How does an antibody grip a surface where greasy side chains, exposed backbone and charged groups lie side by side? Covering the hydrocarbon is favorable, but each polar group stripped of water along the way needs a new partner. That is the problem at this site on a DUF3168 domain-containing protein, formed from helices, strands and loops.

The target sequence is: MLSDYFAVEPKIVDLLTPNEGILVVNTPFSVDDMLQITNIAPALNVIYVGDRGVDSVGQGRANMVTQQWLIVLAVRDASSQLDQTSNIRKEADPLIRELLSKMQGFNPQVAGFRSFERVDAGVQIGSSSGFAYFPFLFEIKFIN

The starting antibody Fv is: VH: QVQLQESGPGLVKPSQTLSLTCSFSGFSLSTSYFMVGWIRQPSGKGLEWLAYILSDDQKYYNPSLKSRLTISKDTSKNQVSLKITSVTAADTAVYFCARNLTSPSSYWGQGTLVTVSS VL: DIQMTQSTSSLSASVGDRVTITCRASQRIGSNLAWYQQKPGKAVKLLIYYVSRLKSGVPSRFSGSGSGTDYTLTISSLQQEDFATYFCQQHYSATITFGQGTKLEIK

This is the structural model for those sequences.
């Protein structure tokens, strides 16, 4: 029986917290909330964005629910006199590789939940208010 | 072991500039990501955040005090400094420096008392 | 600017008691909430970060919870060394603010 629908959120935060390149891990309610409050970078933002229920399993005896979690890396977009895109990508690269390595296949060890898998997302954020944002969408399934 | 130590003048006359220094051991300002801040506590009262400085030299100040505050770092000395101009008796407090305030790697100094007295 | 309110400035309790200290934010702050302990003459000590995470070395009798604007620190069985002042802190916005503190005293 599921006792906490959002039980994986703290597990994601724990997984991502011990990262030498990241100063803060936030849990904004939405992308819009994240954009309004970003101050410290490099930062990771853990955002619940919805679920897809109604996958039947066990010959119709249970439903598989897929939760979608957006993980957004924020780095400071210091407008430079040099190639701004190249510098931002060089700063982000090791942080992105660490983030993806931690999240792909991560089992949060919450009863009923499987493992996180990265999915292709068409989410585009770009730069806003002096920060560059790199979004990555992950899914995790559970049986209720 | 990460340690922070505050250094200050003890006594400052009104209208003068108060200068504080935070020195670090077990942690290098030149090779680490960090957020270092200053917090003060008047006797018997709560904590008031003053400023913080990030490893990329971005600085943030308490808006009510911003015009009087300057935070800086000196990576070669492994120190962070705070200056407060035009002090009054209201600036009498214990001053703390702290690293990474909202993080599991948060560390605080022991504090240094500064008295502003005419 | 986000205000943090600890409505109880002083709380008396006995060793073995369960103690709950509350903190209210003037707006939603998500998980950017920490709890600190301060004893006279000692450094301020982080107990809990991200609402509910115990810092390494903090006894398991300490726990944190809350969401939205309302947060609590709980000590499940009070010990002699737990008599201190407790502060909540937010860093949801660019500024940092602390609650006024709750002093936990021996009855």
């Amino acid at each position: 029986m599921l006792s906490d629908y959002f039980a994986v959120e703290p597990k994601i935060v724990d997984l991502l917290t011990p990262n030498e390149g990241i100063l803060v891990v936030n849990t904004p309610f939405s992308v819009d909330d994240m954009l309004q409050i970003t101050n410290i970078a490099p930062a990771l933002n853990v955002i619940y964005v919805g679920d897809r229920g109604v996958d039947s399993v066990g010959q119709g005896r249970a439903n598989m629910v897929t939760q979608q979690w957006l993980i957004v890396l924020a780095v400071r977009d210091a407008s430079s006199q040099l190639d701004q895109t190249s510098n931002i990508r060089k700063e982000a690269d090791p942080l992105i590789r660490e983030l993806l390595s931690k999240m792909q296949g991560f089992n949060p060890q919450v009863a009923g939940f499987r493992s996180f898998e990265r999915v292709d997302a068409g989410v585009q954020i770009g730069s806003s208010s002096g920060f560059a944002y790199f979004p990555f969408l992950f899914e995790i399934k559970f049986i209720n | 072991q990460v340690q922070l130590q505050e250094s200050g003048p003890g006594l400052v006359k009104p209208s003068q500039t108060l200068s504080l220094t935070c020195s670090f051991s077990g942690f290098s300002l030149s090779t680490s990501y960090f957020m270092v801040g200053w917090i003060r506590q008047p006797s018997g009262k709560g904590l008031e955040w003053l400023a913080y400085i990030l490893s990329d030299d971005q600085k943030y100040y308490n808006p009510s005090l911003k015009s009087r505050l300057t935070i800086s770092k000196d990576t070669s000395k492994n120190q962070v400094s705070l200056k407060i101009t035009s002090v009054t008796a209201a600036d009498t407090a214990v001053y703390f420096c702290a690293r990474n305030l909202t993080s599991p790697s948060s560390y605080w100094g022991q504090g240094t008392l500064v008295t502003v007295s005419s | 600017d986000i205000q943090m309110t600890q409505s109880t400035s002083s709380l008396s309790a006995s060793v073995g008691d369960r103690v709950t200290i509350t903190c209210r934010a003037s707006q939603r702050i998500g998980s950017n909430l920490a709890w600190y302990q301060q004893k006279p003459g000692k450094a301020v000590k982080l107990l809990i970060y991200y609402v509910s995470r115990l810092k390494s070395g903090v006894p398991s009798r300490f726990s944190g919870s809350g969401s939205g604007t309302d947060y609590t620190l709980t000590i499940s069985s009070l010990q002699q060394e737990d008599f201190a002042t407790y502060f909540c802190q937010q860093h949801y916005s660019a500024t940092i603010t602390f609650g006024q503190g709750t002093k936990l005293e021996i009855k």

The prefixes H: and L: mark the binder's heavy and light chains, target residues carry no prefix, and numbering runs sequentially along each chain. Every structure and binding effect here is predicted by computation, and none is measured in a laboratory. Each step edits the working design, meaning the best one so far.

What happens with L:Arg28Ile, in CDR-L1? The modelled interface deteriorates sharply. The arginine forms a salt bridge with Asp33, whereas the variant has no reliable binding pose. Isoleucine is shorter and uncharged, so the loss of that pairing is the likely cause.

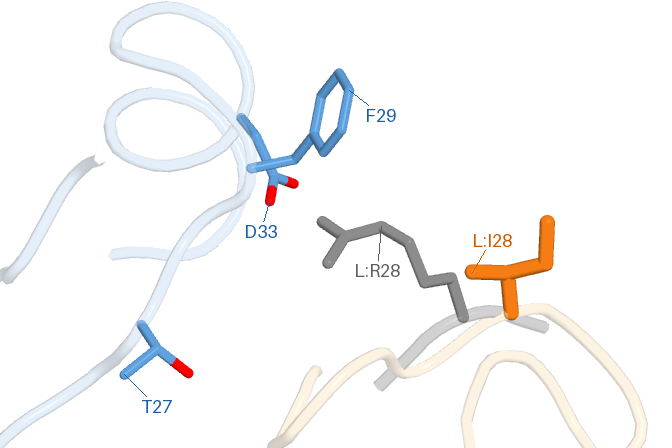
L:Arg28Ile is shown with the old side chain in gray, the new one in orange, and the target's Thr27, Phe29 and Asp33 in blue. These views use one predicted model apiece and draw its polar contacts as dashes; a bond that most other predictions lack is treated as absent in the text.

Can lysine stand in for an aromatic residue in CDR-L2, as L:Tyr50Lys? This variant is expected to be a much weaker binder. The tyrosine rests against Val13 and Val25 and hydrogen-bonds to the Val25 backbone. The lysine's placement is uncertain, but a flexible, charged chain seems a poor cover for these valines.

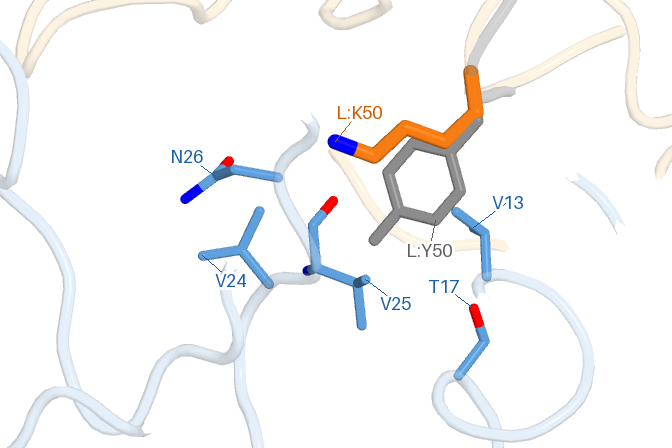
L:Tyr50Lys is laid onto the earlier design's pose, beside the target's Val13, Thr17, Val24, Val25 and Asn26.

How does the pair L:Arg28Phe + L:Tyr92Ile fare? The modelled interface deteriorates severely. Both original residues engage Asp33, the arginine by its salt bridge and the CDR-L3 tyrosine by a hydrogen bond, and the tyrosine also leans on Ile37. Neither new side chain can satisfy a carboxylate, though with paired edits and no dependable structure we cannot divide the blame.

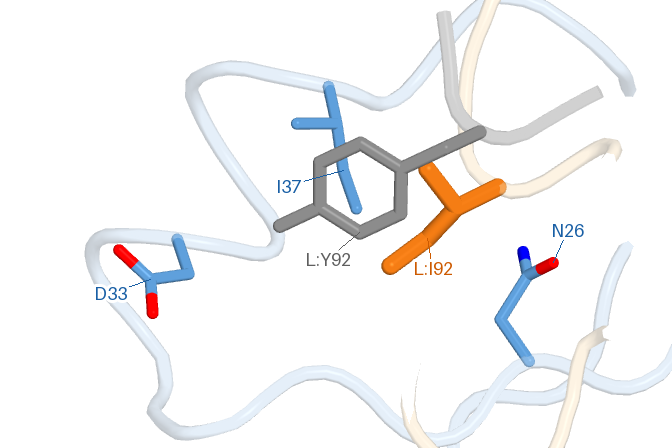
L:Tyr92Ile appears with the target's Asn26, Asp33 and Ile37.

What does a larger side chain in CDR-L3 do, with L:Ala94Leu? Much weaker binding is predicted. The alanine sits against Asn39, in a target loop. Leucine may be too bulky for that spot, although the variant cannot be positioned well enough to show a clash.

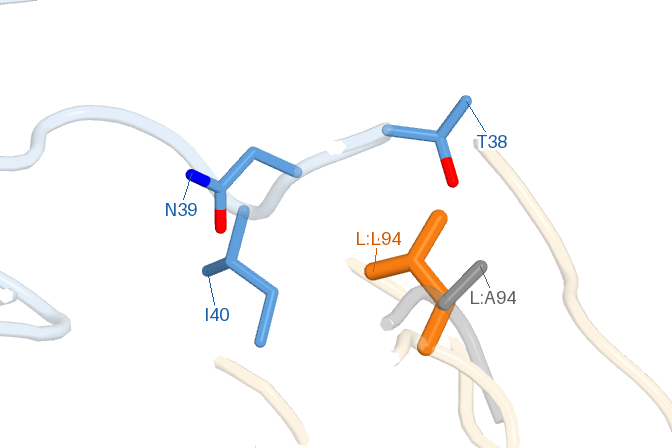
The target's Thr38, Asn39 and Ile40 are drawn near L:Ala94Leu.

What about editing both chains, with H:Phe34His + L:Arg53Tyr? We should expect a far weaker binder. H:Phe34, in CDR-H1, only grazes Leu23, while L:Arg53, in CDR-L2, lies against Pro10, hydrogen-bonds to its backbone and forms a salt bridge with Asp14. Losing that charge is a plausible cause, but the new contacts are unresolved and neither edit is tested alone.

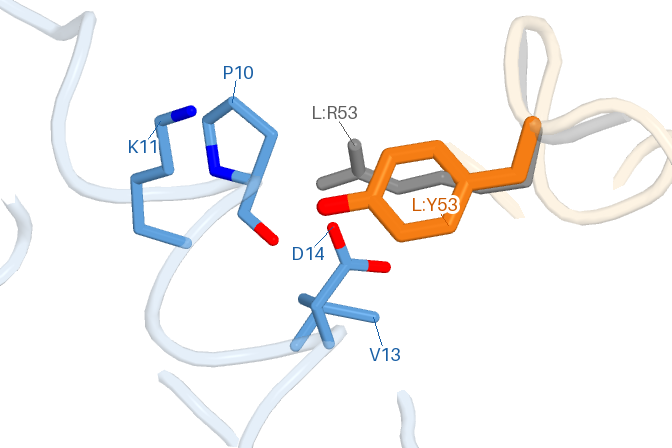
L:Arg53Tyr is superimposed on the earlier design's pose, with the target's Pro10, Lys11, Val13 and Asp14.

Is one polar side chain as good as another in L:Asn32His? No, the modelled interface deteriorates. This CDR-L1 asparagine hydrogen-bonds to Asn26 on a target strand. No trustworthy pose emerges for histidine, whose larger ring may hold its bonding atoms in unsuitable places.

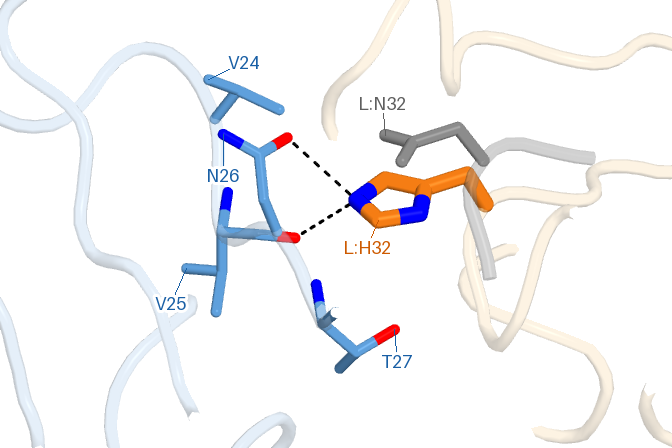
L:Asn32His is seen alongside the target's Val24, Val25, Asn26 and Thr27.

Where does H:Gln58Lys + L:Ala94His take us? The result is expected to be a weaker binder. H:Gln58, in CDR-H2, lies against Arg76, and L:Ala94 against Asn39. Lysine could repel the arginine, and histidine could crowd the target loop, but the variant's geometry is too uncertain to confirm either idea.

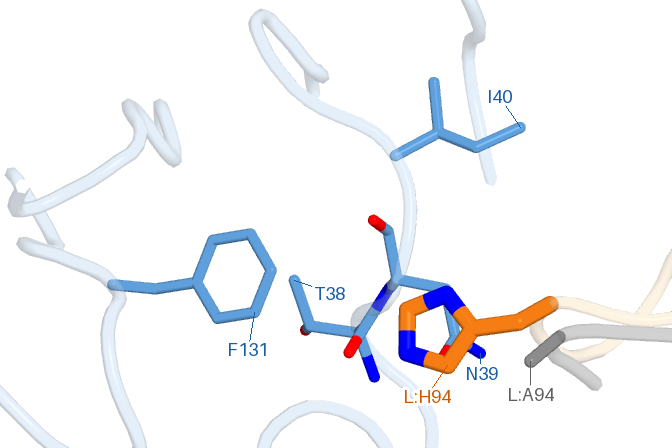
L:Ala94His is placed on the earlier design's pose, near the target's Thr38, Asn39, Ile40 and Phe131.

Does a small hydroxyl matter, as in L:Ser31Gly? It appears to, since predicted binding weakens. The CDR-L1 serine hydrogen-bonds to Thr27, and the glycine variant settles into no convincing pose. Glycine removes the hydroxyl and may also loosen the loop.

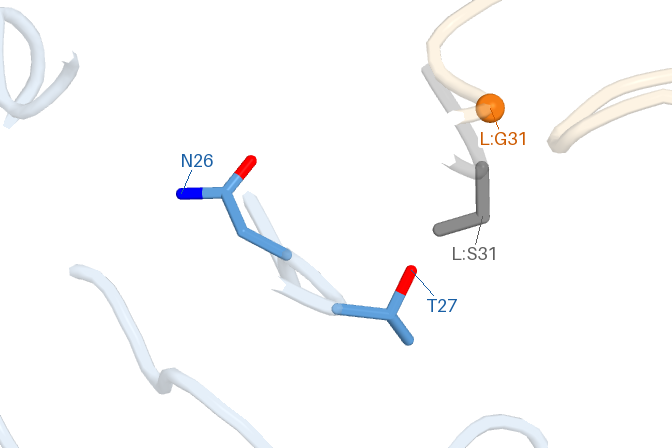
This close-up shows L:Ser31Gly with the target's Asn26 and Thr27.

What if a side chain is added next door, with L:Gly30Lys? The modelled interface deteriorates greatly. The glycine has no persistent contact with the target and the variant cannot be placed reliably, so contacts do not explain this. Perhaps CDR-L1 needs glycine's small size or unusual backbone angles here.

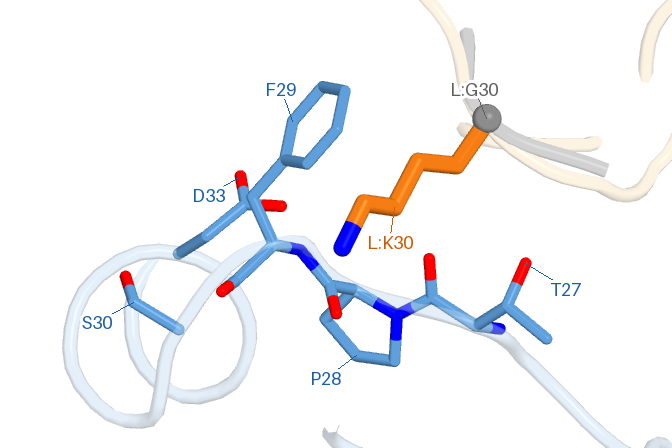
L:Gly30Lys is overlaid on the earlier design's pose, with the target's Thr27, Pro28, Phe29, Ser30 and Asp33.

How does exchanging rings in CDR-L3, by L:His91Phe, work out? The modelled interface improves, and the edit enters the working design. Histidine lies against Ile40, whereas phenylalanine meets Val24. H:Thr102, in CDR-H3, also gains contact with Val24 and a hydrogen bond to the Leu23 backbone, while L:Arg53 loses its packing against Pro10. A nonpolar ring probably suits this hydrophobic patch better.

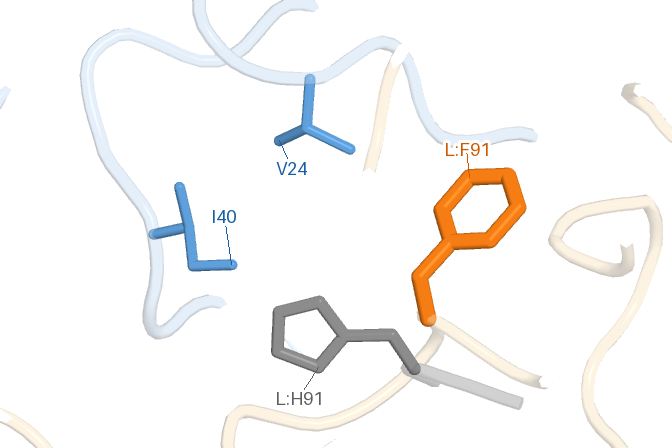
L:His91Phe is drawn with the target's Val24 and Ile40.

With that phenylalanine in place, what does L:Ser93Gly do? It is expected to give a stronger binder, and it is carried forward. The serine, also in CDR-L3, only brushes Asn39, and the glycine just skims Ile37 and Ile40. The gains lie elsewhere, in hydrogen bonds from H:Tyr60 to Asn39 and from L:Asn32 to the Val25 backbone. Removing the side chain may let the surrounding loops seat more closely.

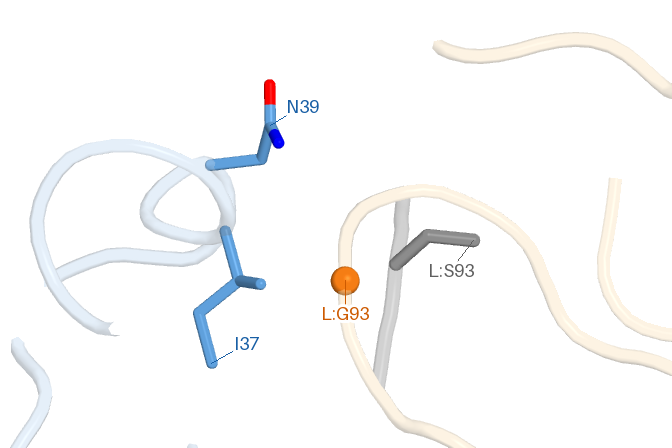
The target's Ile37 and Asn39 appear beside L:Ser93Gly.

What follows from H:Phe34Met + L:Ala94Gly? The modelled interface improves greatly, and both edits join the working design. Methionine, like phenylalanine, scarcely reaches Leu23, and glycine exchanges alanine's packing against Asn39 for light contact with Asn39 and Ile40. New packing appears between H:Leu54 and Leu23, H:Tyr60 and Ile40, and L:Ser31 and Thr27. Meanwhile H:Asp56 stops packing against Arg76, and H:Tyr60 gives up its recently gained hydrogen bond to Asn39. This suggests a broader resettling, which we cannot credit to either edit alone.

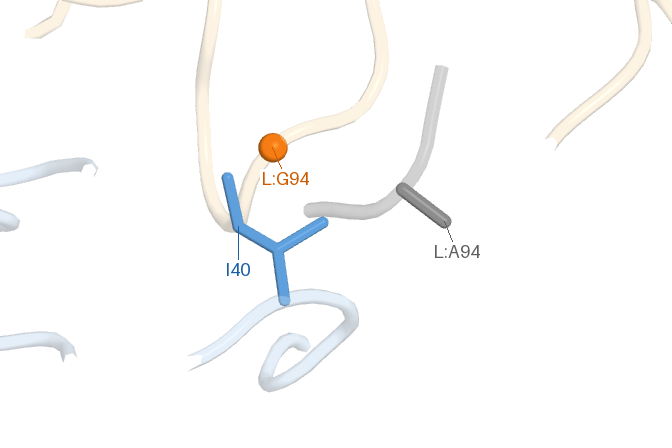
L:Ala94Gly is shown near the target's Ile40, with the old binder laid onto the new pose.

What is the effect of removing a CDR-H2 ring, with H:Tyr60Gly? A weaker binder is expected. The tyrosine lies across Asn39 and Ile40 and hydrogen-bonds to Arg76 and the Asn39 backbone, while glycine keeps no lasting contact. CDR-L1 also loses contacts with Asn26 and Thr27, and a hydrogen bond gained between L:Tyr92 and Asp33 apparently cannot compensate.

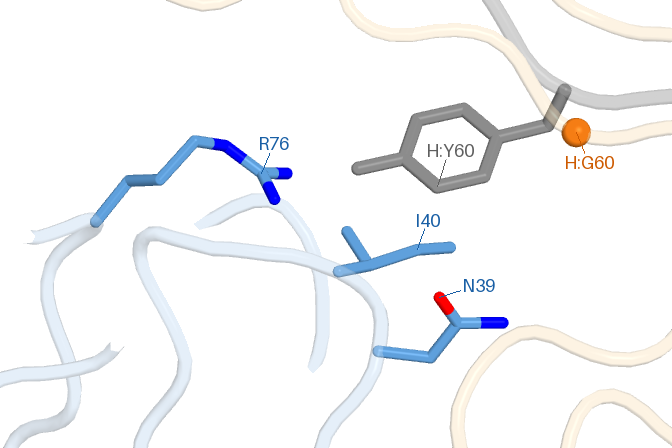
H:Tyr60Gly is pictured with the target's Asn39, Ile40 and Arg76.

Can a hydrophobic residue of similar size replace an amide, as in L:Asn32Leu? Here the modelled interface deteriorates steeply. By now the asparagine rests against Asn26 and hydrogen-bonds to it and to the backbone of Val25 and Thr27. Leucine meets Val24 instead. Some contacts form elsewhere, including L:Phe91 with Ile40, but H:Thr102 loses its hold on Leu23 and Val24, and L:Arg28 leaves Phe29. The likely cost is covering polar groups without offering them partners.

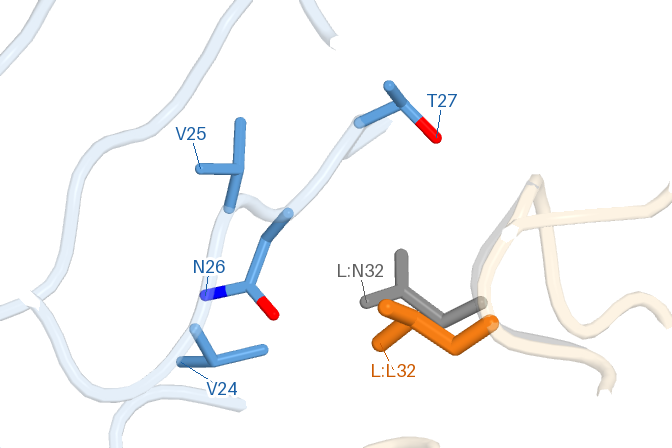
The target's Val24, Val25, Asn26 and Thr27 are drawn next to L:Asn32Leu.

Would a compact hydrophobe serve in CDR-L2, with L:Tyr50Val? Predicted binding becomes far weaker. The tyrosine spans Val13, Thr17 and Val25 and bonds to the Val25 backbone, whereas the valine variant has no credible pose. Taken with the lysine result, this suggests that the site needs the reach of the ring, its hydroxyl, or both.

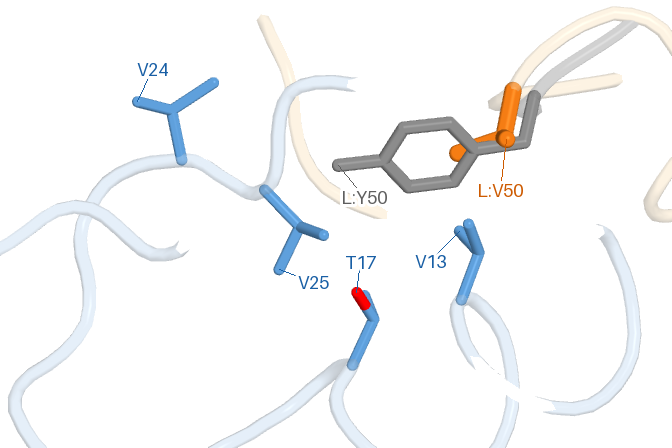
L:Tyr50Val is laid onto the earlier design's pose, with the target's Val13, Thr17, Val24 and Val25.

How much difference does a methyl group make, in L:Gly93Ala? A large one: the variant is expected to be a much weaker binder. In the working design, the glycine backbone hydrogen-bonds to Asn26 and to the backbone of Asn39. Alanine touches Ile37 and still bonds to Asn39, but loses Asn26. L:Asn32 also loses its packing against Asn26 and its bond to the Thr27 backbone, and L:Tyr92 parts from Pro28. As with serine, even a small side chain seems to disturb a close fit.

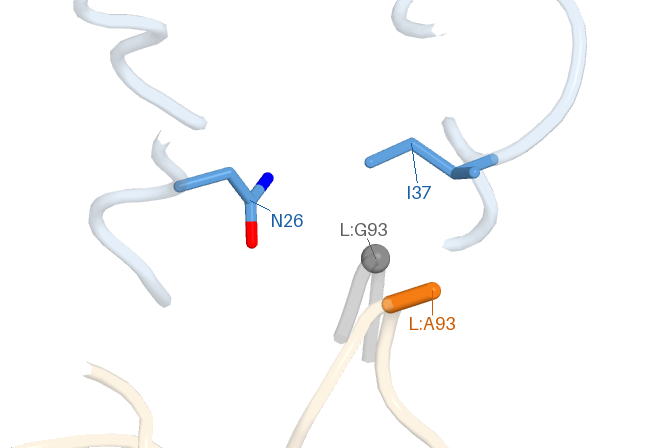
L:Gly93Ala appears with the target's Asn26 and Ile37.

The best design overall therefore carries H:Phe34Met + L:His91Phe + L:Ser93Gly + L:Ala94Gly. Its interface is modelled with confidence, and it is expected to be a much stronger binder than the start.

Its sequence is: VH: QVQLQESGPGLVKPSQTLSLTCSFSGFSLSTSYMMVGWIRQPSGKGLEWLAYILSDDQKYYNPSLKSRLTISKDTSKNQVSLKITSVTAADTAVYFCARNLTSPSSYWGQGTLVTVSS VL: DIQMTQSTSSLSASVGDRVTITCRASQRIGSNLAWYQQKPGKAVKLLIYYVSRLKSGVPSRFSGSGSGTDYTLTISSLQQEDFATYFCQQFYGGTITFGQGTKLEIK

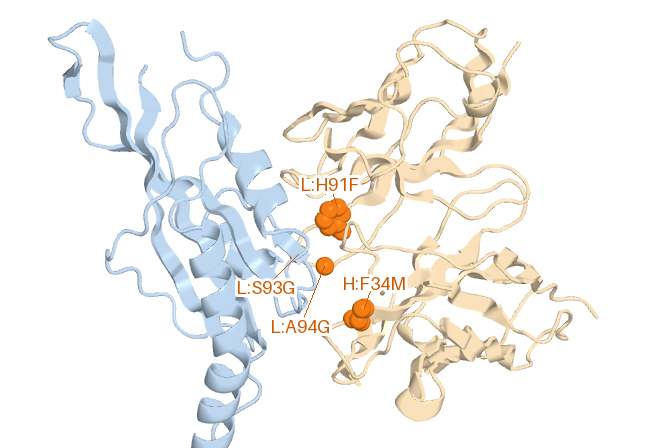
The whole final complex is shown with the target in pale blue, the binder in pale orange, and the side chains that differ from the start as orange spheres.

So what does this target want? The predictions favor aromatic cover for its hydrophobic patches: L:Tyr50 over Val13 and Val25, L:Phe91 against Val24, and H:Tyr60 over Ile40, with both tyrosines also bonding to target backbone. H:Tyr33, H:Tyr52 and L:Tyr92 add modelled packing, though no step isolates their worth. Along the polar stretch at Asn26 and Thr27, the predictions favor the small hydrogen-bonding side chains of L:Ser31 and L:Asn32. They also favor positive charge opposite the aspartates, with L:Arg28 at Asp33 and, less certainly, L:Arg53 at Asp14.

Room appears to matter as well, with glycine favored at L:30 and L:93 and a small residue probably best at L:94. The changes to avoid, by these predictions, are adding bulk at those positions, removing the contacting tyrosine rings, and putting hydrocarbon where the target offers a charge or a hydrogen bond.